Reading an antibody interface on ribosomal protein uS8

The target is bacterial uS8, an RNA-binding protein of the small ribosomal subunit.

Target sequence: MSQTDPIAELLTRLRNAMRARYNQVEVAHSRLREAICRVLLAEGFLASIETAGEGYKKKLVLSLRYSVAREPIIKGIERVSRPSIRRYAGSKTMPRVSGGLGVHVVTTPLGVMTDREARHRNVGGEVLFKVW

The binder is an antibody Fv, starting from: VH: EVQLVESGGGLVQPGGSLRLSCAASGFSLGENSIHWVRQSPGKGLEWVARINVLLGRTRYADSVKGRFTISADTSKNTAYLQMNSLRAEDTAIYYCSRFELGDSTGADYWGQGTLVTVSS VL: DIQMTQSPILLSASVGDRVTITCRASQDIKNALAWYQQRTNGSPRLLIYSADTLYSGVPSRFSGSRSGTDFTLTISSLQPEDEADYYCQQYLSSSGTFGAGTKVEIK

The predicted pose of the binder on its target:
């Protein structure tokens, strides 16, 4: 088992870049990483996404988002690695982030999406992480 | 260039064991599901097993549960199907295929297949 | 368990014909359906995913559609190289169930 956790790596790079107040962070491209970042963009946690390079050198360039007071819009980001939720279906079983202001990002047979979108589309999935 | 290459098929007696390999190139197993699908002579496609390396999840068809084990070695970018307690009805061409976790593309790449024959 | 009922089992048509193959799912699978082509002695090849999205590199004469739990693969103008077996697969559930297949023959 020589696995790296590419989700945890992405989250750590985002977390570190926001702590340092960088305007951008680059990550290696993958379809999974791009799908996750596009959900973060659609939910307002990122300012923009660009791809750069080609082939194995392809990367995502993520513009981080800050308030007027220069505080990160992402307040927290936490890998959800427990296998306690095996099936997500509809609005009744998909977990909610406390207070309703953040989201869980889930992988489903229909793609990577938020817990809200998964409930709307009535599809179950696996929770990757939460962000608020 | 994405490529999947199966190997390890052959002739085996009922009750025997065989290990299939699926060597991947051009993509990382850790960001994909690898599926095994078999096709008996003159018959259609039957899903056998899948592994999602990222989430550490495996699933099996009822017909093979308890006898087959799917695994992956990301350092070799290779998935495996360990087949134990083989039966005549396990005779088939075994394909490995890729499902991307980021997109809902179905099985977009398939290997050439490896033949497993279970006969006394 | 989600069953996929594919029809017809055998289809004989001439070059240039419009060909239609149907799959019915036993329950709602949303748009999580793929179509595959398998030529004699070949591996399956993805044609259509998400019910109606053409996979990269697949000729535009292939198209897919969905009406509820009924799914259709259409070849607008059959070509000689389209002689093959065709399979649908649902991938909403973990089992990834295939239809029984349709053999398309050139007259």
């Amino acid at each position: 088992m020589s696995q790296t956790d590419p989700i945890a790596e992405l989250l750590t790079r985002l977390r570190n870049a926001m702590r340092a107040r960088y305007n951008q962070v680059e990550v290696a491209h993958s379809r999974l990483r791009e799908a996750i970042c596009r959900v973060l963009l659609a939910e307002g946690f990122l300012a923009s996404i660009e791809t750069a390079g080609e082939g194995y050198k392809k990367k995502l360039v993520l513009s981080l988002r800050y308030s007027v007071a220069r505080e990160p819009i992402i307040k927290g980001i936490e890998r959800v690695s427990r296998p306690s939720i095996r099936r997500y279906a509809g609005s009744k079983t998909m977990p909610r982030v406390s207070g309703g202001l953040g989201v869980h990002v889930v992988t489903t047979p229909l793609g990577v999406m938020t817990d809200r979108e998964a409930r709307h589309r009535n599809v179950g999935g696996e929770v990757l992480f939460k962000v608020w | 260039e994405v490529q999947l290459v199966e190997s390890g098929g052959g002739l085996v007696q009922p009750g025997g064991s065989l290990r299939l390999s699926c060597a991947a190139s051009g993509f990382s197993l850790g960001e994909n599901s690898i599926h095994w699908v078999r096709q008996s002579p003159g018959k259609g496609l039957e899903w056998v097993a899948r592994i999602n390396v990222l989430l550490g999840r495996t699933r099996y068809a009822d017909s093979v549960k308890g006898r087959f084990t799917i695994s992956a070695d990301t350092s070799k970018n290779t998935a495996y199907l360990q087949m134990n307690s083989l039966r005549a009805e396990d005779t088939a061409i075994y394909y490995c295929s890729r499902f991307e976790l980021g997109d809902s593309t179905g099985a977009d790449y398939w290997g050439q297949g490896t033949l497993v024959t279970v006969s006394s | 368990d989600i069953q996929m009922t594919q029809s017809p089992i055998l289809l004989s048509a001439s070059v240039g014909d419009r060909v239609t193959i149907t799959c019915r799912a036993s329950q709602d699978i949303k748009n999580a359906l793929a179509w595959y082509q398998q030529r004699t002695n070949g591996s399956p090849r993805l044609l259509i995913y998400s019910a109606d999205t053409l996979y990269s590199g697949v000729p535009s004469r292939f198209s897919g559609s969905r009406s509820g739990t009924d799914f259709t693969l259409t070849i607008s103008s059959l070509q000689p190289e389209d002689e093959a077996d065709y399979y649908c697969q649902q991938y909403l559930s973990s089992s990834g169930t295939f239809g029984a297949g349709t053999k398309v023959e050139i007259k």

The site spans helical residues P6, I7 and R31 to R33, the loop from P109 to G111, and a strand carrying E126. Binder residues are marked HC (heavy chain) or LC (light chain) and numbered sequentially along each chain; unmarked residues are the target's. All structures and binding outcomes here are computed estimates, and none has been measured. Each candidate is made from, and compared with, the best design so far, the incumbent.

HC E31 lies against P6 and L32, hydrogen-bonds to S30 and forms a salt bridge with R33, while HC E100 pairs with R31. Would HC E31->A with HC E100->Y strengthen binding?

Prediction: No, it would weaken. The candidate cannot be placed reliably. Removing acids that face target arginines is a plausible cause.

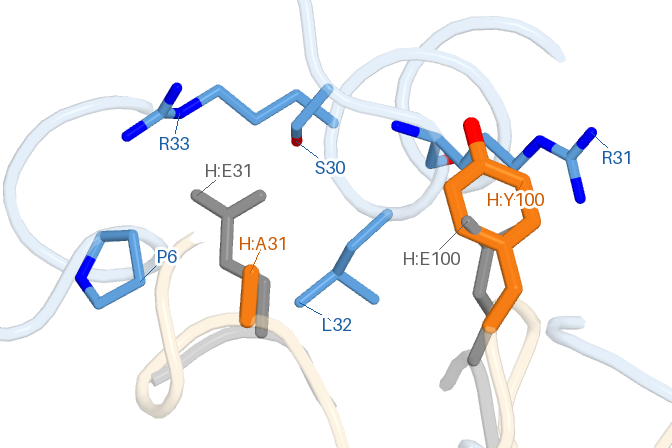
HC E31->A and HC E100->Y laid onto the incumbent's pose near R31 and R33, with old side chains gray, new ones orange and target residues blue. In every panel, a dashed line is a polar contact in that particular model; the text goes by what most predictions agree on, which may be fewer bonds.

HC G30 grazes P6, and HC F99 has no steady contact. How would binding shift with HC G30->L and HC F99->R?

Prediction: It would probably strengthen, making this the incumbent. HC L30 rests against Q3 and P6, while HC R99 stays off the target. Added nonpolar contact may explain the gain, as may HC R57 and HC R59 no longer sitting near the like-charged R86.

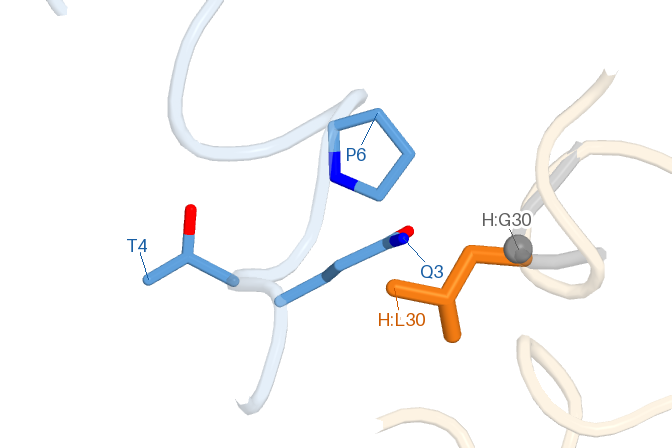
HC G30->L beside Q3, T4 and P6.

HC L101 lightly touches R31 and L32, and LC A32 brushes L110. Does a candidate with HC L101->P and LC A32->V gain or lose affinity?

Prediction: It loses a great deal, and its pose is uncertain. Proline removes a backbone NH and may distort CDR-H3, though the valine could also contribute.

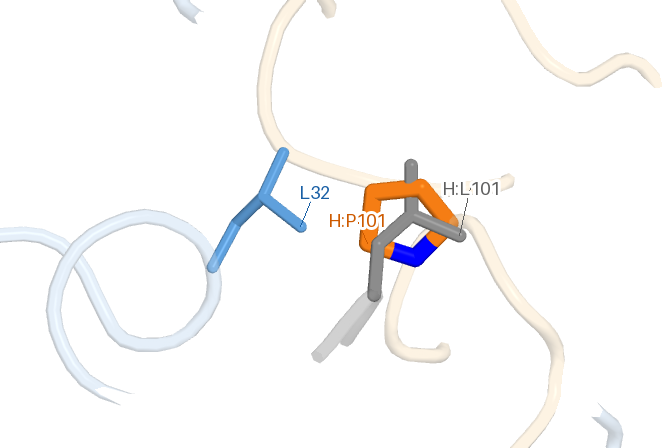
HC L101->P laid onto the incumbent's pose near L32.

HC L30 contacts Q3 and P6, and LC N31 skims L110 and R121. Does HC L30->S with LC N31->D bind more tightly than the incumbent?

Prediction: No, less tightly. The serine only grazes T4 and P6, the aspartate finds no salt bridge with R121, and HC S104 loses its hydrogen bond to P109. A small polar side chain probably covers P6 poorly.

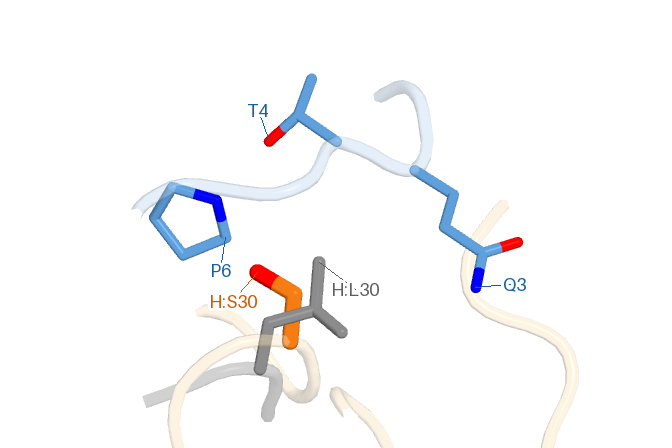
HC L30->S beside Q3, T4 and P6.

HC L54 sits against P6 and I7, and HC L101 is at the edge of R31 and L32. Do HC L54->I and HC L101->F weaken binding?

Prediction: Yes, sharply, leaving no dependable pose. Both replacements are hydrophobic, so shape is the likelier problem: isoleucine branches near the backbone, and phenylalanine is bulkier.

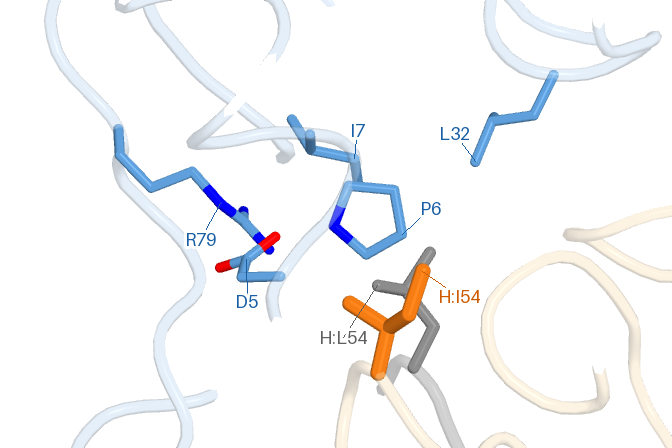
HC L54->I near P6, I7 and L32.

LC K30 lies along L110 and N122, and HC L54 covers P6 and I7. If the binder carried HC L54->F and LC K30->G, would binding get stronger?

Prediction: No, it would be much weaker, with no trustworthy placement. The ring may not fit where leucine does, and glycine gives up the lysine's reach. Either could be responsible.

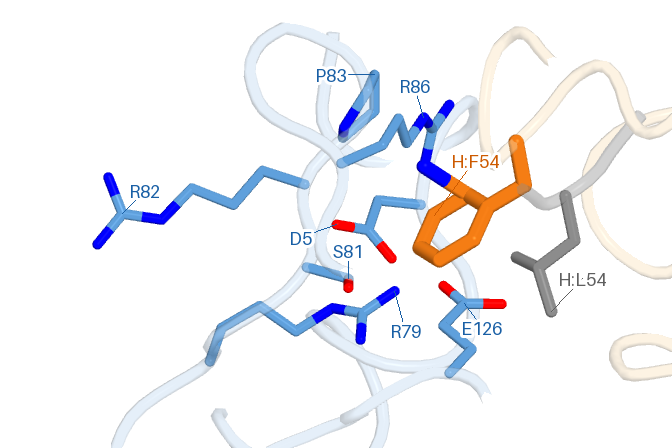
HC L54->F with D5, R79, P83 and E126.

HC N52 has no lasting contact, while HC S104 touches L110 and hydrogen-bonds to the P109 backbone. What would HC N52->I and HC S104->G do to binding?

Prediction: It would probably strengthen, and the candidate becomes the incumbent. The isoleucine just reaches E126, the glycine skims P109 to G111, and LC K30 gains a hydrogen bond to the R121 backbone. Glycine may let CDR-H3 settle more comfortably, but these light contacts do not clearly explain the gain.

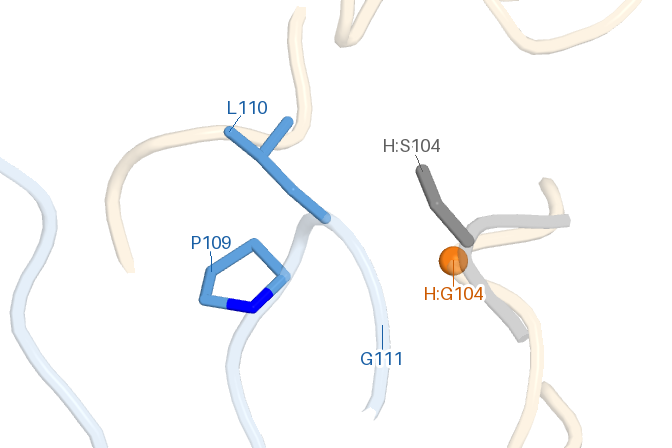
HC S104->G beside P109, L110 and G111.

HC L55 contacts S81 and E126, and HC E100 forms a salt bridge with R31. Is affinity gained or lost with HC L55->F and HC E100->D?

Prediction: It is gained, and this candidate takes over as incumbent. The ring lies against E126 and L128. The aspartate keeps the salt bridge, while HC D108 adds its own to R31 and HC T105 adds a hydrogen bond. The shorter acid may let neighbors gather around the arginine, despite the positive HC R98 nearby, and the ring may help by covering L128.

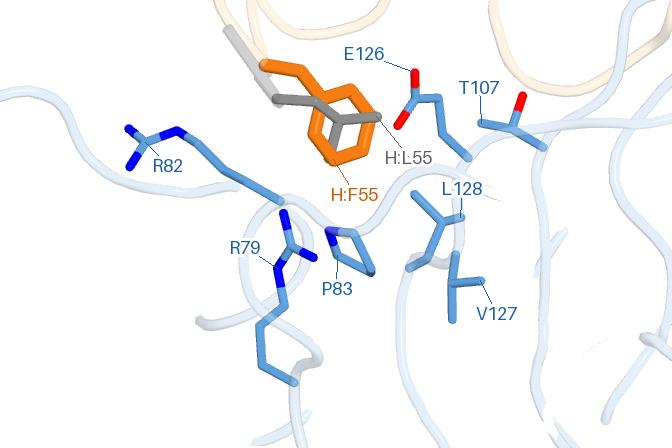
HC L55->F near T107, E126 and L128.

HC L30 rests on P6, and HC G104 skims P109 to G111. Does a candidate carrying HC L30->F and HC G104->A hold the target more tightly?

Prediction: No, less tightly. The ring contacts D5 and P6, and the alanine meets L110, but HC G102 loses its backbone hydrogen bond with V112 and HC T105 lets go of R31. The extra bulk may nudge CDR-H3 out of position.

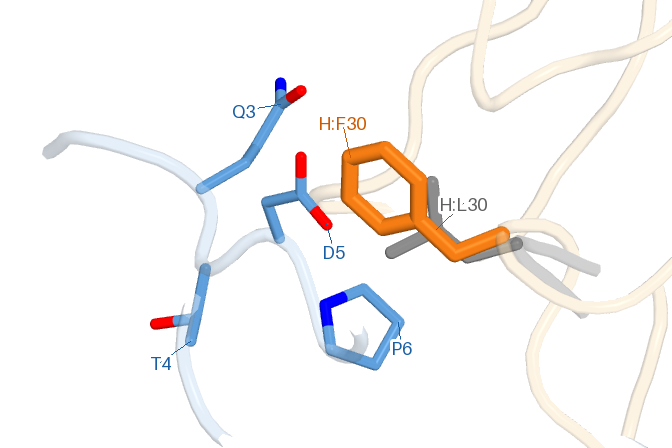
HC L30->F beside D5 and P6.

HC D100 pairs with R31, and the HC L101 backbone hydrogen-bonds to T107. Do HC D100->F and HC L101->A weaken binding?

Prediction: Yes, greatly. The ring spreads over R31, L32 and A35, but the salt bridge is gone, as is the HC T105 bond to R31, and the alanine only brushes T107. New nonpolar contact apparently cannot replace the leucine and those polar bonds.

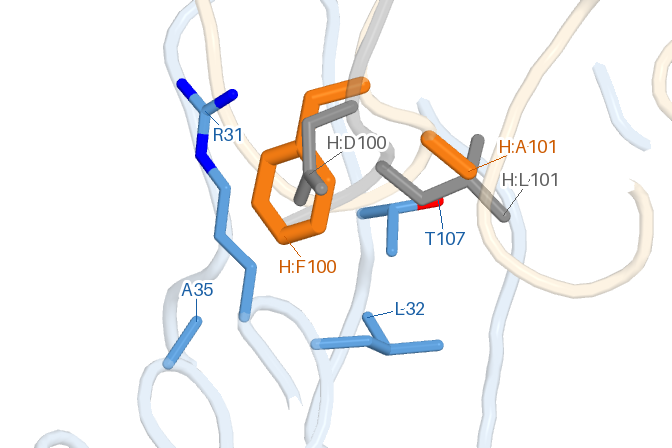
HC D100->F and HC L101->A with R31, L32, A35 and T107.

HC T105 hydrogen-bonds to R31, and LC Y91 grazes P109. Would HC T105->P with LC Y91->V make binding stronger?

Prediction: No, weaker. The valine still grazes P109, but the proline has no steady contact. The HC D100 salt bridge and the HC G102 bond to V112 also disappear, suggesting that proline disturbs the surrounding loop.

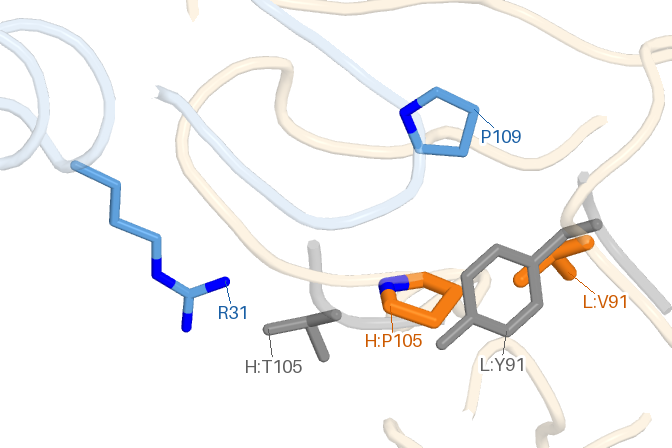
HC T105->P and LC Y91->V with R31 and P109.

HC L30 touches P6, and HC D100 is salt-bridged to R31. How would binding respond to HC L30->A and HC D100->N?

Prediction: It would probably not shift much, so the incumbent stays. Alanine still meets P6, asparagine still lies against R31, and HC F55 picks up S81. This salt bridge seems dispensable, perhaps because asparagine keeps aspartate's shape while other acids remain nearby.

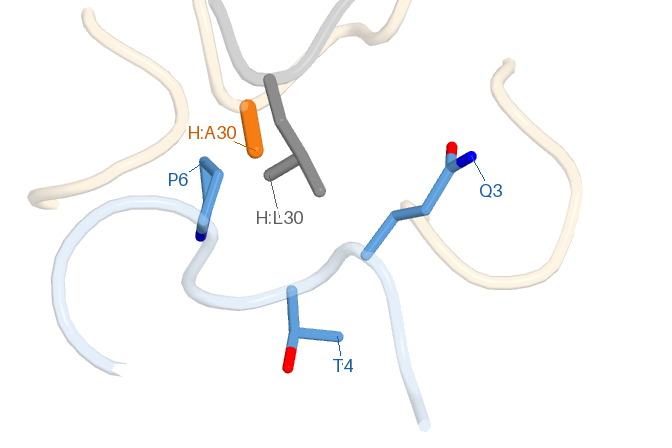
HC L30->A beside Q3, T4 and P6.

HC F55 covers E126 and L128, and HC D100 pairs with R31. Does the candidate with HC F55->S and HC D100->A gain or lose affinity?

Prediction: It loses affinity. Serine only brushes P83 and E126. Alanine still touches R31, but without the salt bridge, and the HC T105 hydrogen bond goes too. Uncovering L128 and loosening the hold on R31 could both matter.

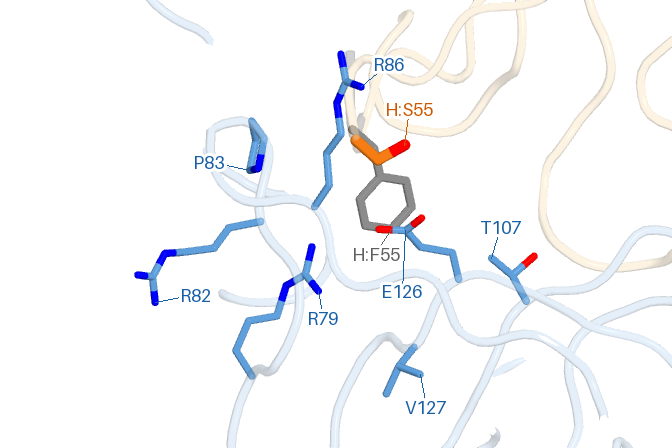
HC F55->S near P83 and E126.

HC E31 engages P6, S30, L32 and R33, while HC L101 bonds to T107 through its backbone. Do HC E31->I and HC L101->K give tighter binding than the incumbent?

Prediction: No, far looser, and the pose becomes unreliable. Isoleucine cannot pair with S30 or R33, and lysine brings positive charge toward an arginine-rich surface, so both are suspects.

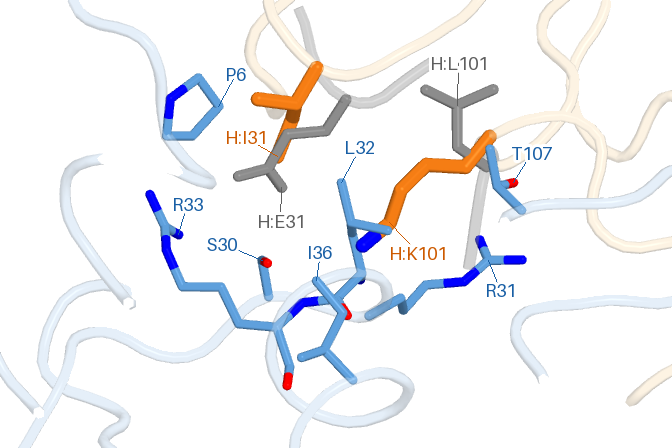
HC E31->I and HC L101->K laid onto the incumbent's pose near S30, R31, R33 and T107.

HC D100 has its salt bridge with R31, and HC G104 passes lightly over P109 to G111. Is binding weakened by HC D100->H and HC G104->N?

Prediction: Yes, it is. Histidine touches R31 without a salt bridge, and asparagine meets L110. The T107 hydrogen bond moves from HC L101 to HC G102, and HC T105 releases R31, hinting that the larger side chains displace the loop.

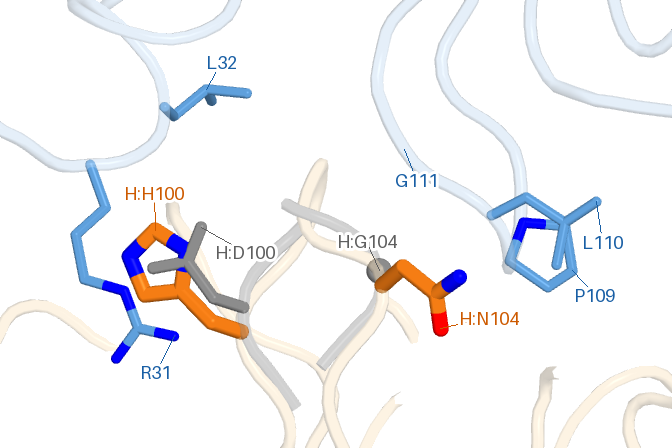
HC D100->H and HC G104->N with R31 and P109 to G111.

HC D103 and HC D108 each form a salt bridge with R31. With HC D103->E and HC D108->S, would binding get stronger?

Prediction: No, it would weaken. Glutamate keeps its bridge, but serine has no steady contact, the bonds from HC D100 and HC T105 to R31 are lost, and HC G102 parts from V112. The residues around R31 seem to depend on one another.

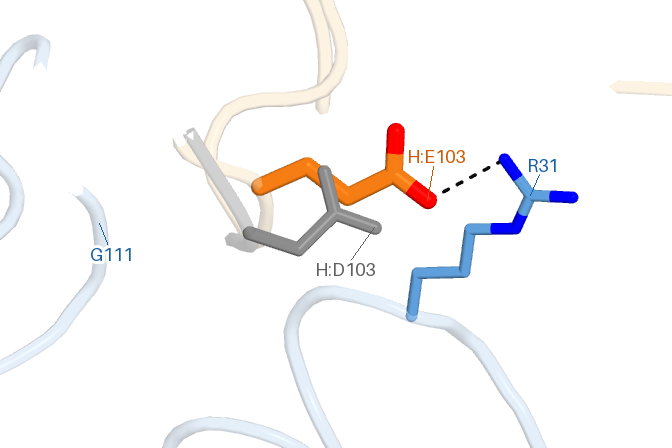
HC D103->E beside R31 and G111.

The best design overall carries HC G30->L, HC N52->I, HC L55->F, HC F99->R, HC E100->D and HC S104->G. It is predicted to bind far better than the start, with a confidently modelled interface.

Final sequence: VH: EVQLVESGGGLVQPGGSLRLSCAASGFSLLENSIHWVRQSPGKGLEWVARIIVLFGRTRYADSVKGRFTISADTSKNTAYLQMNSLRAEDTAIYYCSRRDLGDGTGADYWGQGTLVTVSS VL: DIQMTQSPILLSASVGDRVTITCRASQDIKNALAWYQQRTNGSPRLLIYSADTLYSGVPSRFSGSRSGTDFTLTISSLQPEDEADYYCQQYLSSSGTFGAGTKVEIK

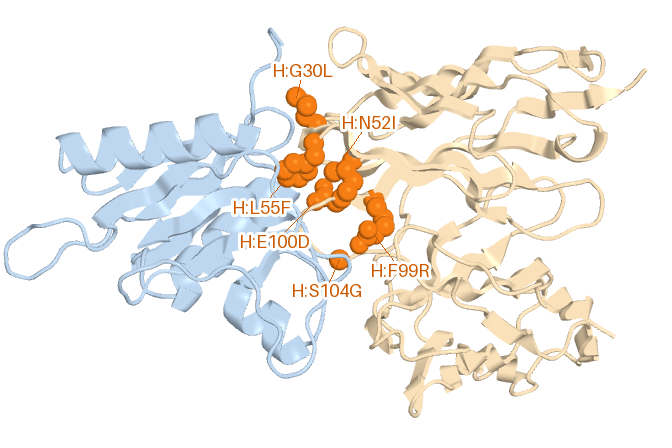
The final complex, with the target pale blue, the binder pale orange and the changed side chains as orange spheres.

So what does uS8 want? Substitutions came in pairs, so individual credit is tentative, but the predictions favor acidic and polar partners for its arginines. HC E31 serves S30 and R33, while HC D100, HC D103, HC T105 and HC D108 surround R31. Asparagine appears tolerable at HC 100, whereas candidates with alanine or a ring there fall behind.

They also favor leucine or alanine at HC 30 against P6, phenylalanine at HC 55 over E126 and L128, HC R57 paired with E126, and LC K30 along N122. Glycine at HC 104 may help CDR-H3 keep its backbone bonds from HC L101 to T107 and from HC G102 to V112. Avoid proline at HC 101 or HC 105 and added bulk at HC 104, and keep HC L54 and HC L101: every candidate that replaces either leucine is predicted to bind far more weakly.